The target was a DUF488 domain-containing protein from Actinomycetes: MTQKHQVQVRRAYDDPAQNDGTRILVDRIWPRGVSKDKAELDDWLKELAPSSDLRKWYSHDPDKFEEFSRRYRDELKDDDHAEAFKQLKEYAKKGKLTLITASKRDDISDATVLKHVLDGKNSN

The starting binder was a nanobody: QVQLQESGGGLVQPGGSLRLSCAASGFLSGYLISSWVRQAPGEGREWVSSITRRGGITYYDDSVKGRFTIARDNVKNTLYLLMDSLKSDDTAVYYCTTSEGGRRRSTDGDVWGQGTQVTVSS

Predicted complex (target, then binder):
């Protein structure tokens, strides 16, 4: 049985799994210490990352995650992000998608917001 | 260092077919997206098609969708563009290019070939 739109988040420092499907790095810069050969990425959509201003304001503060999610969702519609987000949606339609991030707290990362948007959630 | 060389261009009648090849030498590690980009005389570059190296996921500009097929042979390190139903508007120099990612619908690649001429005479 093939699942439709399955999206997960994994850290760049975890070993790739055979069932990861399409592996997309969504960080703005390449994760330190991660080998390009061993990462097994299909694409790197660095234009998806939150704006510098939003990232600085957020500072990975858990208390700000809900507002961060709202602002980042708005950013996905702007000229700087829209084409990359369209490309990400196309990947999600073609099969299982694994969003890769170096973020230590992936549960409050921009990758998790992207997952929630692709899952059809209206918040967070 | 990756180097790219195109071949297979030529003169063809409208409705005809051509197969372009792009041979890659060197290490492709870290170059995630391979693309074809074309440039007609006196015009800017136009993105044509892209393919992801690992998963083989393909993308096409609307003007070539259904007529062109991008493919790769990982054993030969060769990228192909199979062109069917050619039109005079397809006349251009065709370049293959590769990038670290995020440029699959862009005319900006990190490494470029020298180009091969395709001429569709009406």
């Amino acid at each position: 049985m093939t699942q439709k739109h399955q999206v997960q988040v994994r850290r760049a420092y975890d070993d790739p799994a055979q069932n990861d499907g399409t592996r997309i790095l969504v960080d703005r810069i390449w994760p330190r210490g991660v080998s390009k050969d061993k990462a097994e990425l299909d694409d790197w959509l660095k234009e998806l990352a939150p704006s510098s201003d939003l990232r600085k304001w957020y500072s990975h503060d858990p208390d700000k995650f809900e507002e961060f999610s709202r602002r980042y969702r708005d950013e996905l519609k702007d000229d700087d992000h829209a084409e990359a987000f369209k490309q990400l949606k196309e990947y999600a339609k073609k099969g299982k998608l694994t969003l890769i991030t170096a973020s230590k707290r992936d549960d409050i990362s921009d990758a998790t917001v992207l997952k929630h948007v692709l899952d059809g959630k209206n918040s967070n | 260092q990756v180097q790219l060389q195109e071949s297979g261009g030529g003169l063809v009648q409208p409705g005809g077919s051509l197969r372009l090849s792009c041979a890659a030498s060197g290490f492709l590690s870290g170059y995630l997206i391979s693309s074809w980009v074309r440039q007609a005389p006196g015009e800017g570059r136009e993105w044509v098609s892209s393919i992801t190296r690992r998963g083989g996921i393909t993308y096409y500009d609307d003007s070539v969708k259904g007529r062109f097929t991008i493919a790769r042979d990982n054993v030969k390190n060769t990228l192909y563009l199979l062109m069917d139903s050619l039109k005079s508007d397809d006349t251009a120099v065709y370049y293959c290019t590769t990038s670290e990612g995020g440029r699959r619908r862009s005319t900006d690649g990190d490494v470029w070939g020298q180009g091969t001429q395709v001429t569709v005479s009406s």

The site centered on an acidic target loop containing E40, L41, D42, D43 and W44. Around it lay K36 and D37, the strand residue T22, and a helical face bearing Q87, E90, Y91 and K94. Residues are numbered sequentially along each chain, not by an antibody scheme. All structures and binding outcomes here were computed, and none was measured in an assay.

Step 1, S29G/L32A/R54K, scored far below the starting design. In the binder's CDR1 loop, S29 had hydrogen-bonded to target D37 and L32 had rested against target L41 and D43. In CDR2, R54 had formed salt bridges with target E40 and D42. The variant could not be placed reliably, and no single mutation could be blamed.

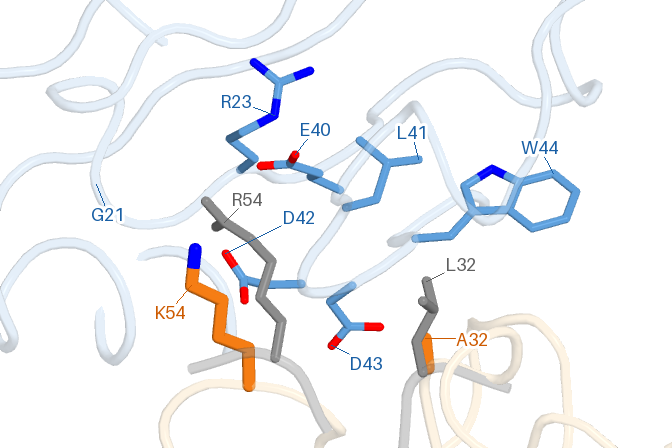
R54K and L32A are shown near target E40, L41, D42 and D43, with old side chains gray, new ones orange and target residues blue. These views use one predicted model apiece and draw its polar contacts as dashes; the text follows the consensus of the predictions, so the two can differ.

Step 2, L32W/I33N/G102H, came out far behind in the prediction. Binder L32 and I33 had both touched target D43, while the backbone of G102 in CDR3 had hydrogen-bonded to target D43 and W44. Larger side chains may have crowded this loop, but no dependable pose emerged to show it.

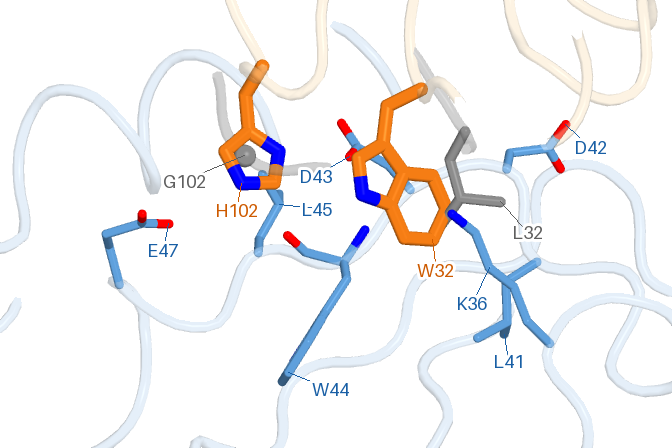
L32W and G102H appear beside target L41, D43 and W44.

In step 3, T52R/R54I/R104P scored far below the start. Binder T52 had leaned on target Y91, and R104 had contacted target D43, Q87 and Y91. Neither isoleucine nor proline could supply the salt bridges of the arginines they replaced, a possible reason why the placement became uncertain.

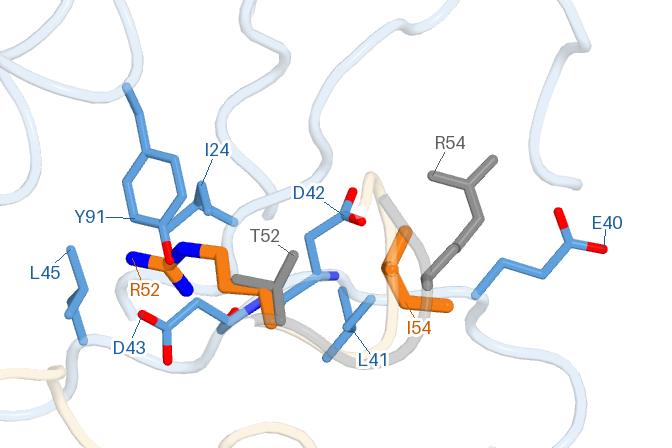
R54I and T52R are overlaid on the earlier pose near target E40, D42 and Y91.

Step 4, G55L/I57F/R103G, came out ahead in the prediction and became the current lead. In CDR2, L55 traded glycine's backbone hydrogen bond to target D42 for packing against target T22 and D42. F57 kept isoleucine's target partners, T22, Y91 and K94, and binder Y59 also reached K94. Position 103 had no stable contact before or after. Fuller CDR2 packing was a plausible explanation, though this step did not separate the mutations.

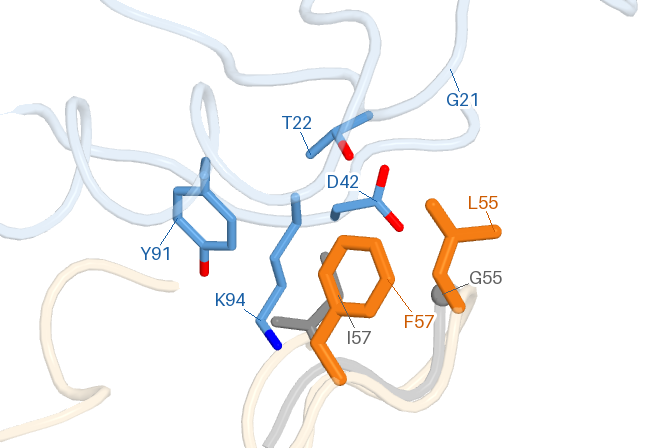
I57F and G55L are shown with target T22, D42, Y91 and K94.

Step 5, S29L, scored far below the current lead. Leucine lacked the hydroxyl that had suited serine to target D37, and the complex could no longer be modelled with confidence. The lost hydrogen bond, the added bulk or both may have been responsible.

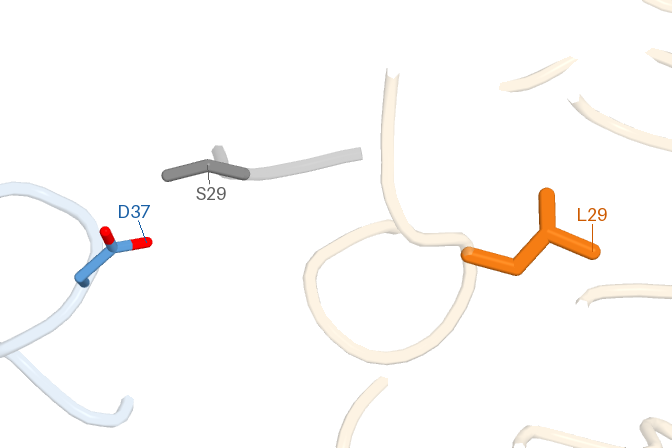
S29L is overlaid on the earlier pose beside target D37.

With R54N, step 6 fell far behind in the prediction. Arginine had hydrogen-bonded to the target backbone at G21 and E40 and formed a salt bridge with D42. The shorter, neutral asparagine reached only D42, and the pose shifted, suggesting that both length and charge mattered.

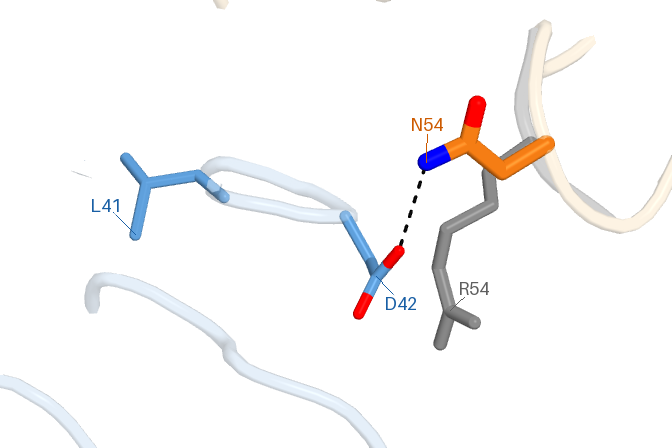
R54N is shown near target L41 and D42, with the old binder laid onto the new pose.

Step 7, F57E, scored below the lead. The ring had packed against target T22, Y91 and K94, whereas glutamate only grazed K94. New backbone hydrogen bonds from binder T58 and R104 apparently did not make up the loss. A nearby lysine was no guarantee of a salt bridge.

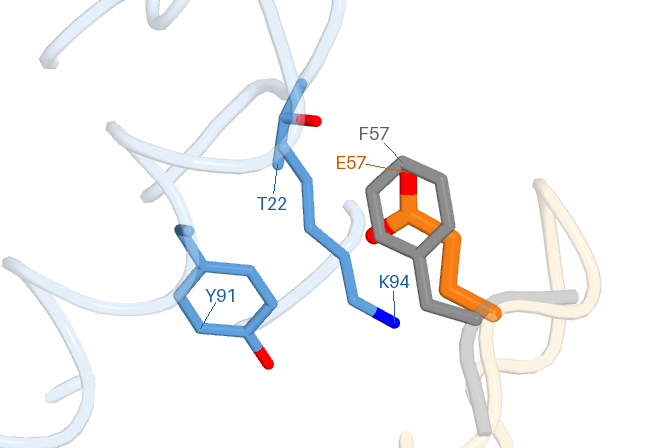
F57E appears with target T22, Y91 and K94.

In step 8, L28I scored above the lead and was carried forward. Neither side chain at this CDR1 position made lasting contact with the target. Binder R104 gained a salt bridge to target D43, but the contacts did not explain how the mutation helped.

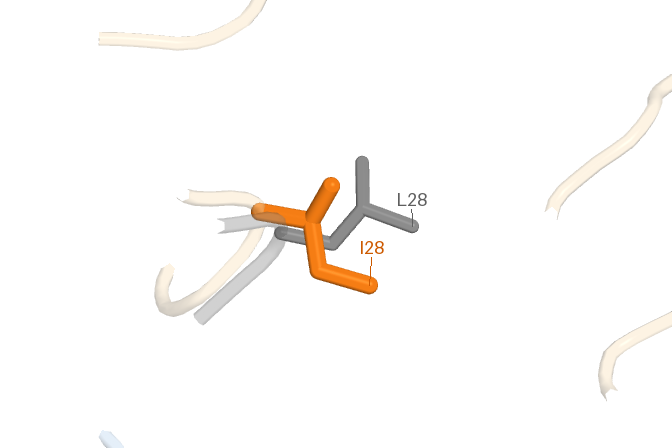
L28I is shown with no target residue close enough to draw.

Step 9, S29D/I33V/G101I, came out far behind the new lead in the prediction. Aspartate put a negative charge where serine had bonded to target D37, valine shortened a side chain touching target D43, and isoleucine added bulk near target D43 and W44. Repulsion or crowding was plausible, but there was no trustworthy pose to check.

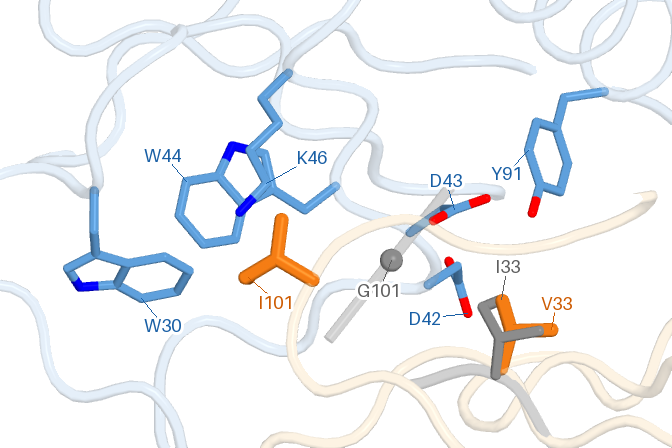
G101I and I33V are overlaid on the earlier pose near target D43 and W44.

Step 10 introduced S29Y/L55Y/G101R and scored below the lead. The binder adopted a different pose, with Y29 lacking serine's bond to target D37. Position 55 moved from target T22 and D42 to W44, and position 101 moved from the acidic loop to target K94.

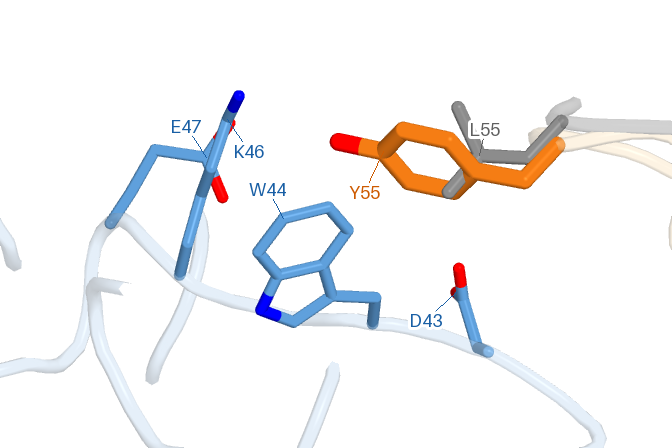
L55Y is shown near target D43 and W44, with the old binder laid onto the new pose.

The prediction put step 11, G30F/L55D/E100N, far behind. Binder G30 had just brushed target K36, and E100 had formed a salt bridge with that lysine. The variant gave up the charge at 100 and placed an acid where leucine had met target D42. Any of the three could have hurt, and no reliable pose was found.

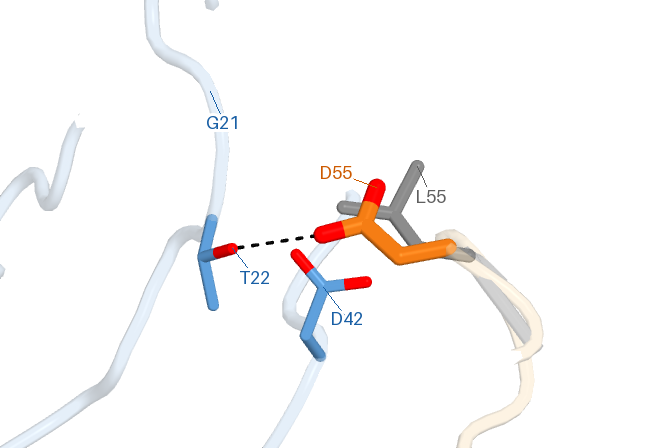
L55D appears beside target G21, T22 and D42.

Step 12, R104T, scored above the current lead and replaced it. Arginine had made salt bridges with target D43 and E90 and contacted Q87 and Y91. Threonine concentrated on target Q87, packing against it and hydrogen-bonding through both backbone and side chain. Binder G103 gained a backbone hydrogen bond to target D43, and binder R105 no longer sat near the like charge of target K86. These adjustments may have outweighed the lost salt bridges.

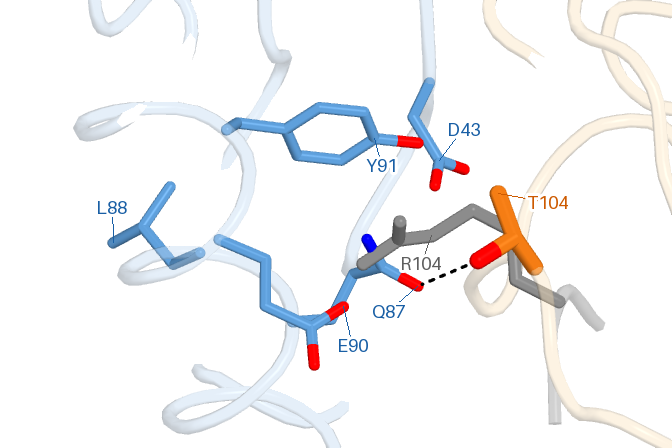
R104T is shown with target D43, Q87, E90 and Y91.

In step 13, G101A came out behind in the prediction. Glycine had only skimmed target D43 and W44. Alanine packed against target W44 and K46, but neighboring binder G102 lost its backbone hydrogen bond to D43. Even a methyl group seemed enough to disturb this part of CDR3.

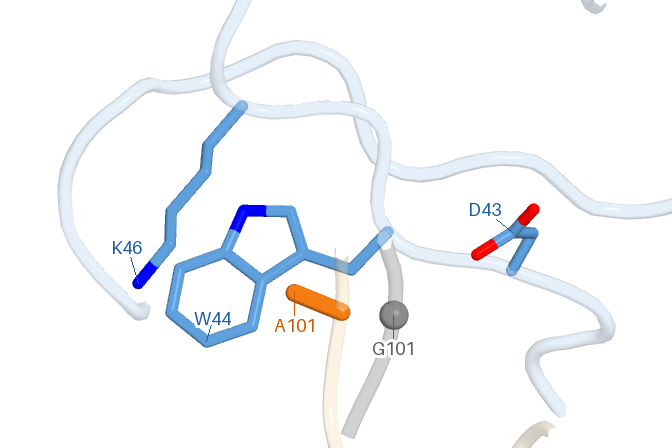
G101A appears near target D43, W44 and K46.

Step 14, the reversion L55G, scored far below the lead. Glycine recovered its backbone hydrogen bond to target D42, but leucine's packing on T22 and D42 disappeared, as did the contact between binder F57 and target Y91. This isolated the value of L55, which may also have helped position the ring.

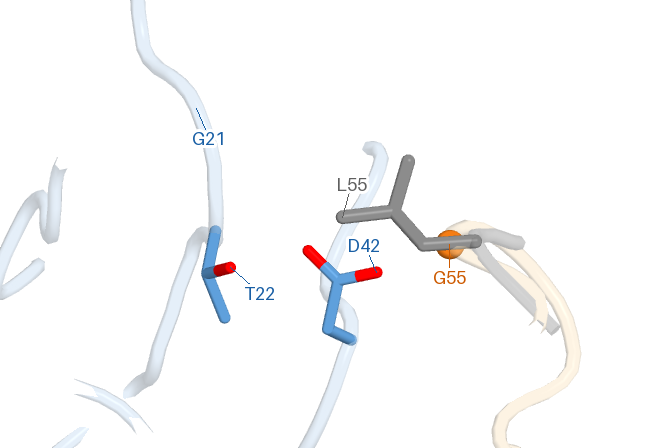
L55G is shown beside target G21, T22 and D42.

R54Y left step 15 far behind in the prediction. Tyrosine still packed against and hydrogen-bonded to target E40 and D42, and binder T52 gained contacts with D42. However, the salt bridge and the bonds to the target backbone were gone, suggesting that the kind of contact mattered more than the number.

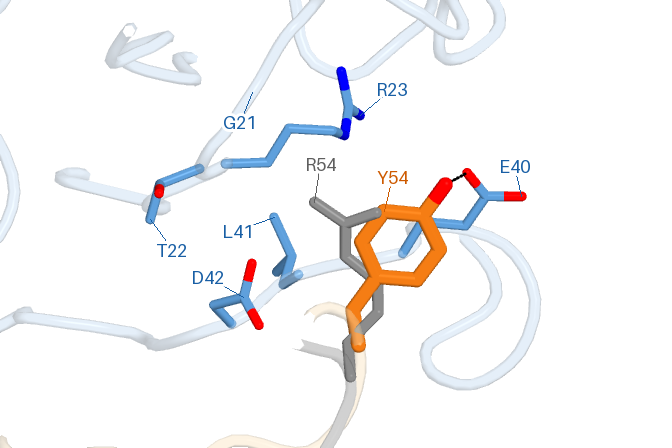
R54Y appears with target G21, E40 and D42.

Step 16, L32F/L55G/G102S, scored far below the lead. F32 reached target W30 and W44, G55 made no stable contact, and S102 exchanged the backbone bond to target D43 for a hydrogen bond to target E47. Since L55G alone had already been very costly, the effect of the other two remained unclear.

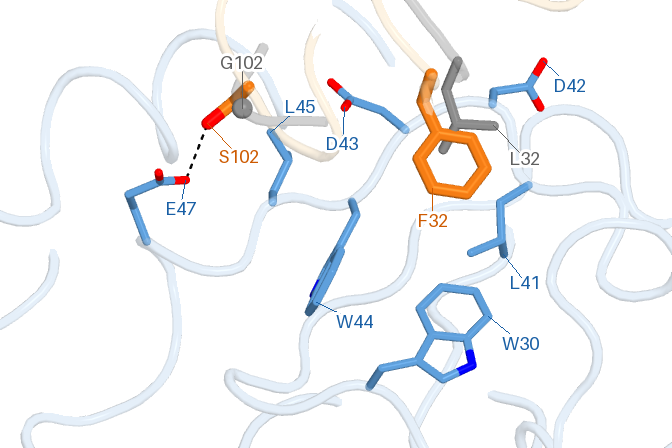
L32F and G102S are shown near target W30, D43, W44 and E47.

In step 17, F57I/G102S/G103L came out far behind in the prediction. I57 still met target Y91 and K94, but S102 lost the backbone pairing with target W44. L103 gave up the bond to target D43 while touching E83 and A84, and binder T104 lost its backbone bond to target Q87. A disturbed CDR3 backbone was a likely cause, though no mutation was tested alone.

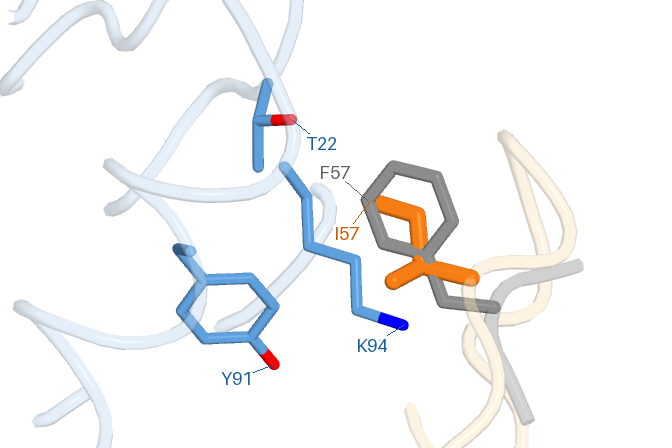
F57I appears beside target T22, Y91 and K94.

The best design carried L28I/G55L/I57F/R103G/R104T and scored far above the start, with a confidently predicted interface: QVQLQESGGGLVQPGGSLRLSCAASGFISGYLISSWVRQAPGEGREWVSSITRRLGFTYYDDSVKGRFTIARDNVKNTLYLLMDSLKSDDTAVYYCTTSEGGGTRSTDGDVWGQGTQVTVSS

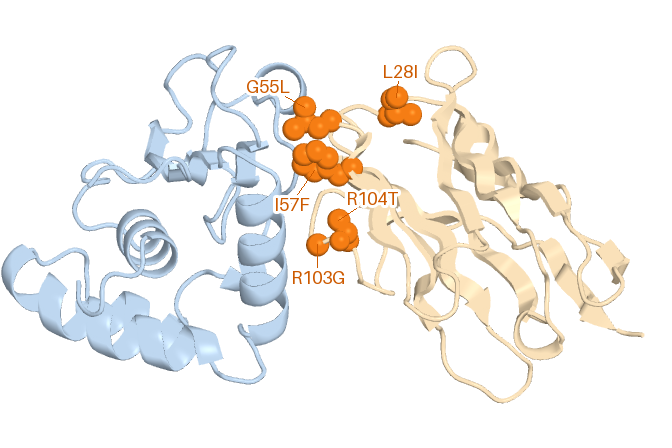
The final complex is shown with the target pale blue, the binder pale orange and side chains that differ from the start as orange spheres.

Against this target, the predictions favored a binder that engaged the acidic loop with all three CDRs. In CDR2, that meant arginine at 54 for target D42 and the nearby backbone, leucine at 55 against target T22 and D42, and a hydrophobic residue such as phenylalanine at 57 against target Y91 and K94. In CDR3, they favored glycines at 101 to 103, leaving the backbone free to bond with target D43 and W44, and threonine at 104 for target Q87. Binder E100 and R105 added salt bridges to target K36 and E90. In CDR1, they favored a small polar serine at 29 for target D37 and isoleucine at 28, with L32 and I33 retained against the loop.

The changes to avoid were replacing binder S29 or R54, removing the side chain at 55, placing an acid at 57 and adding bulk to the CDR3 glycines. New side-chain contacts did not rescue the variants that lost CDR3 backbone hydrogen bonds to the acidic loop.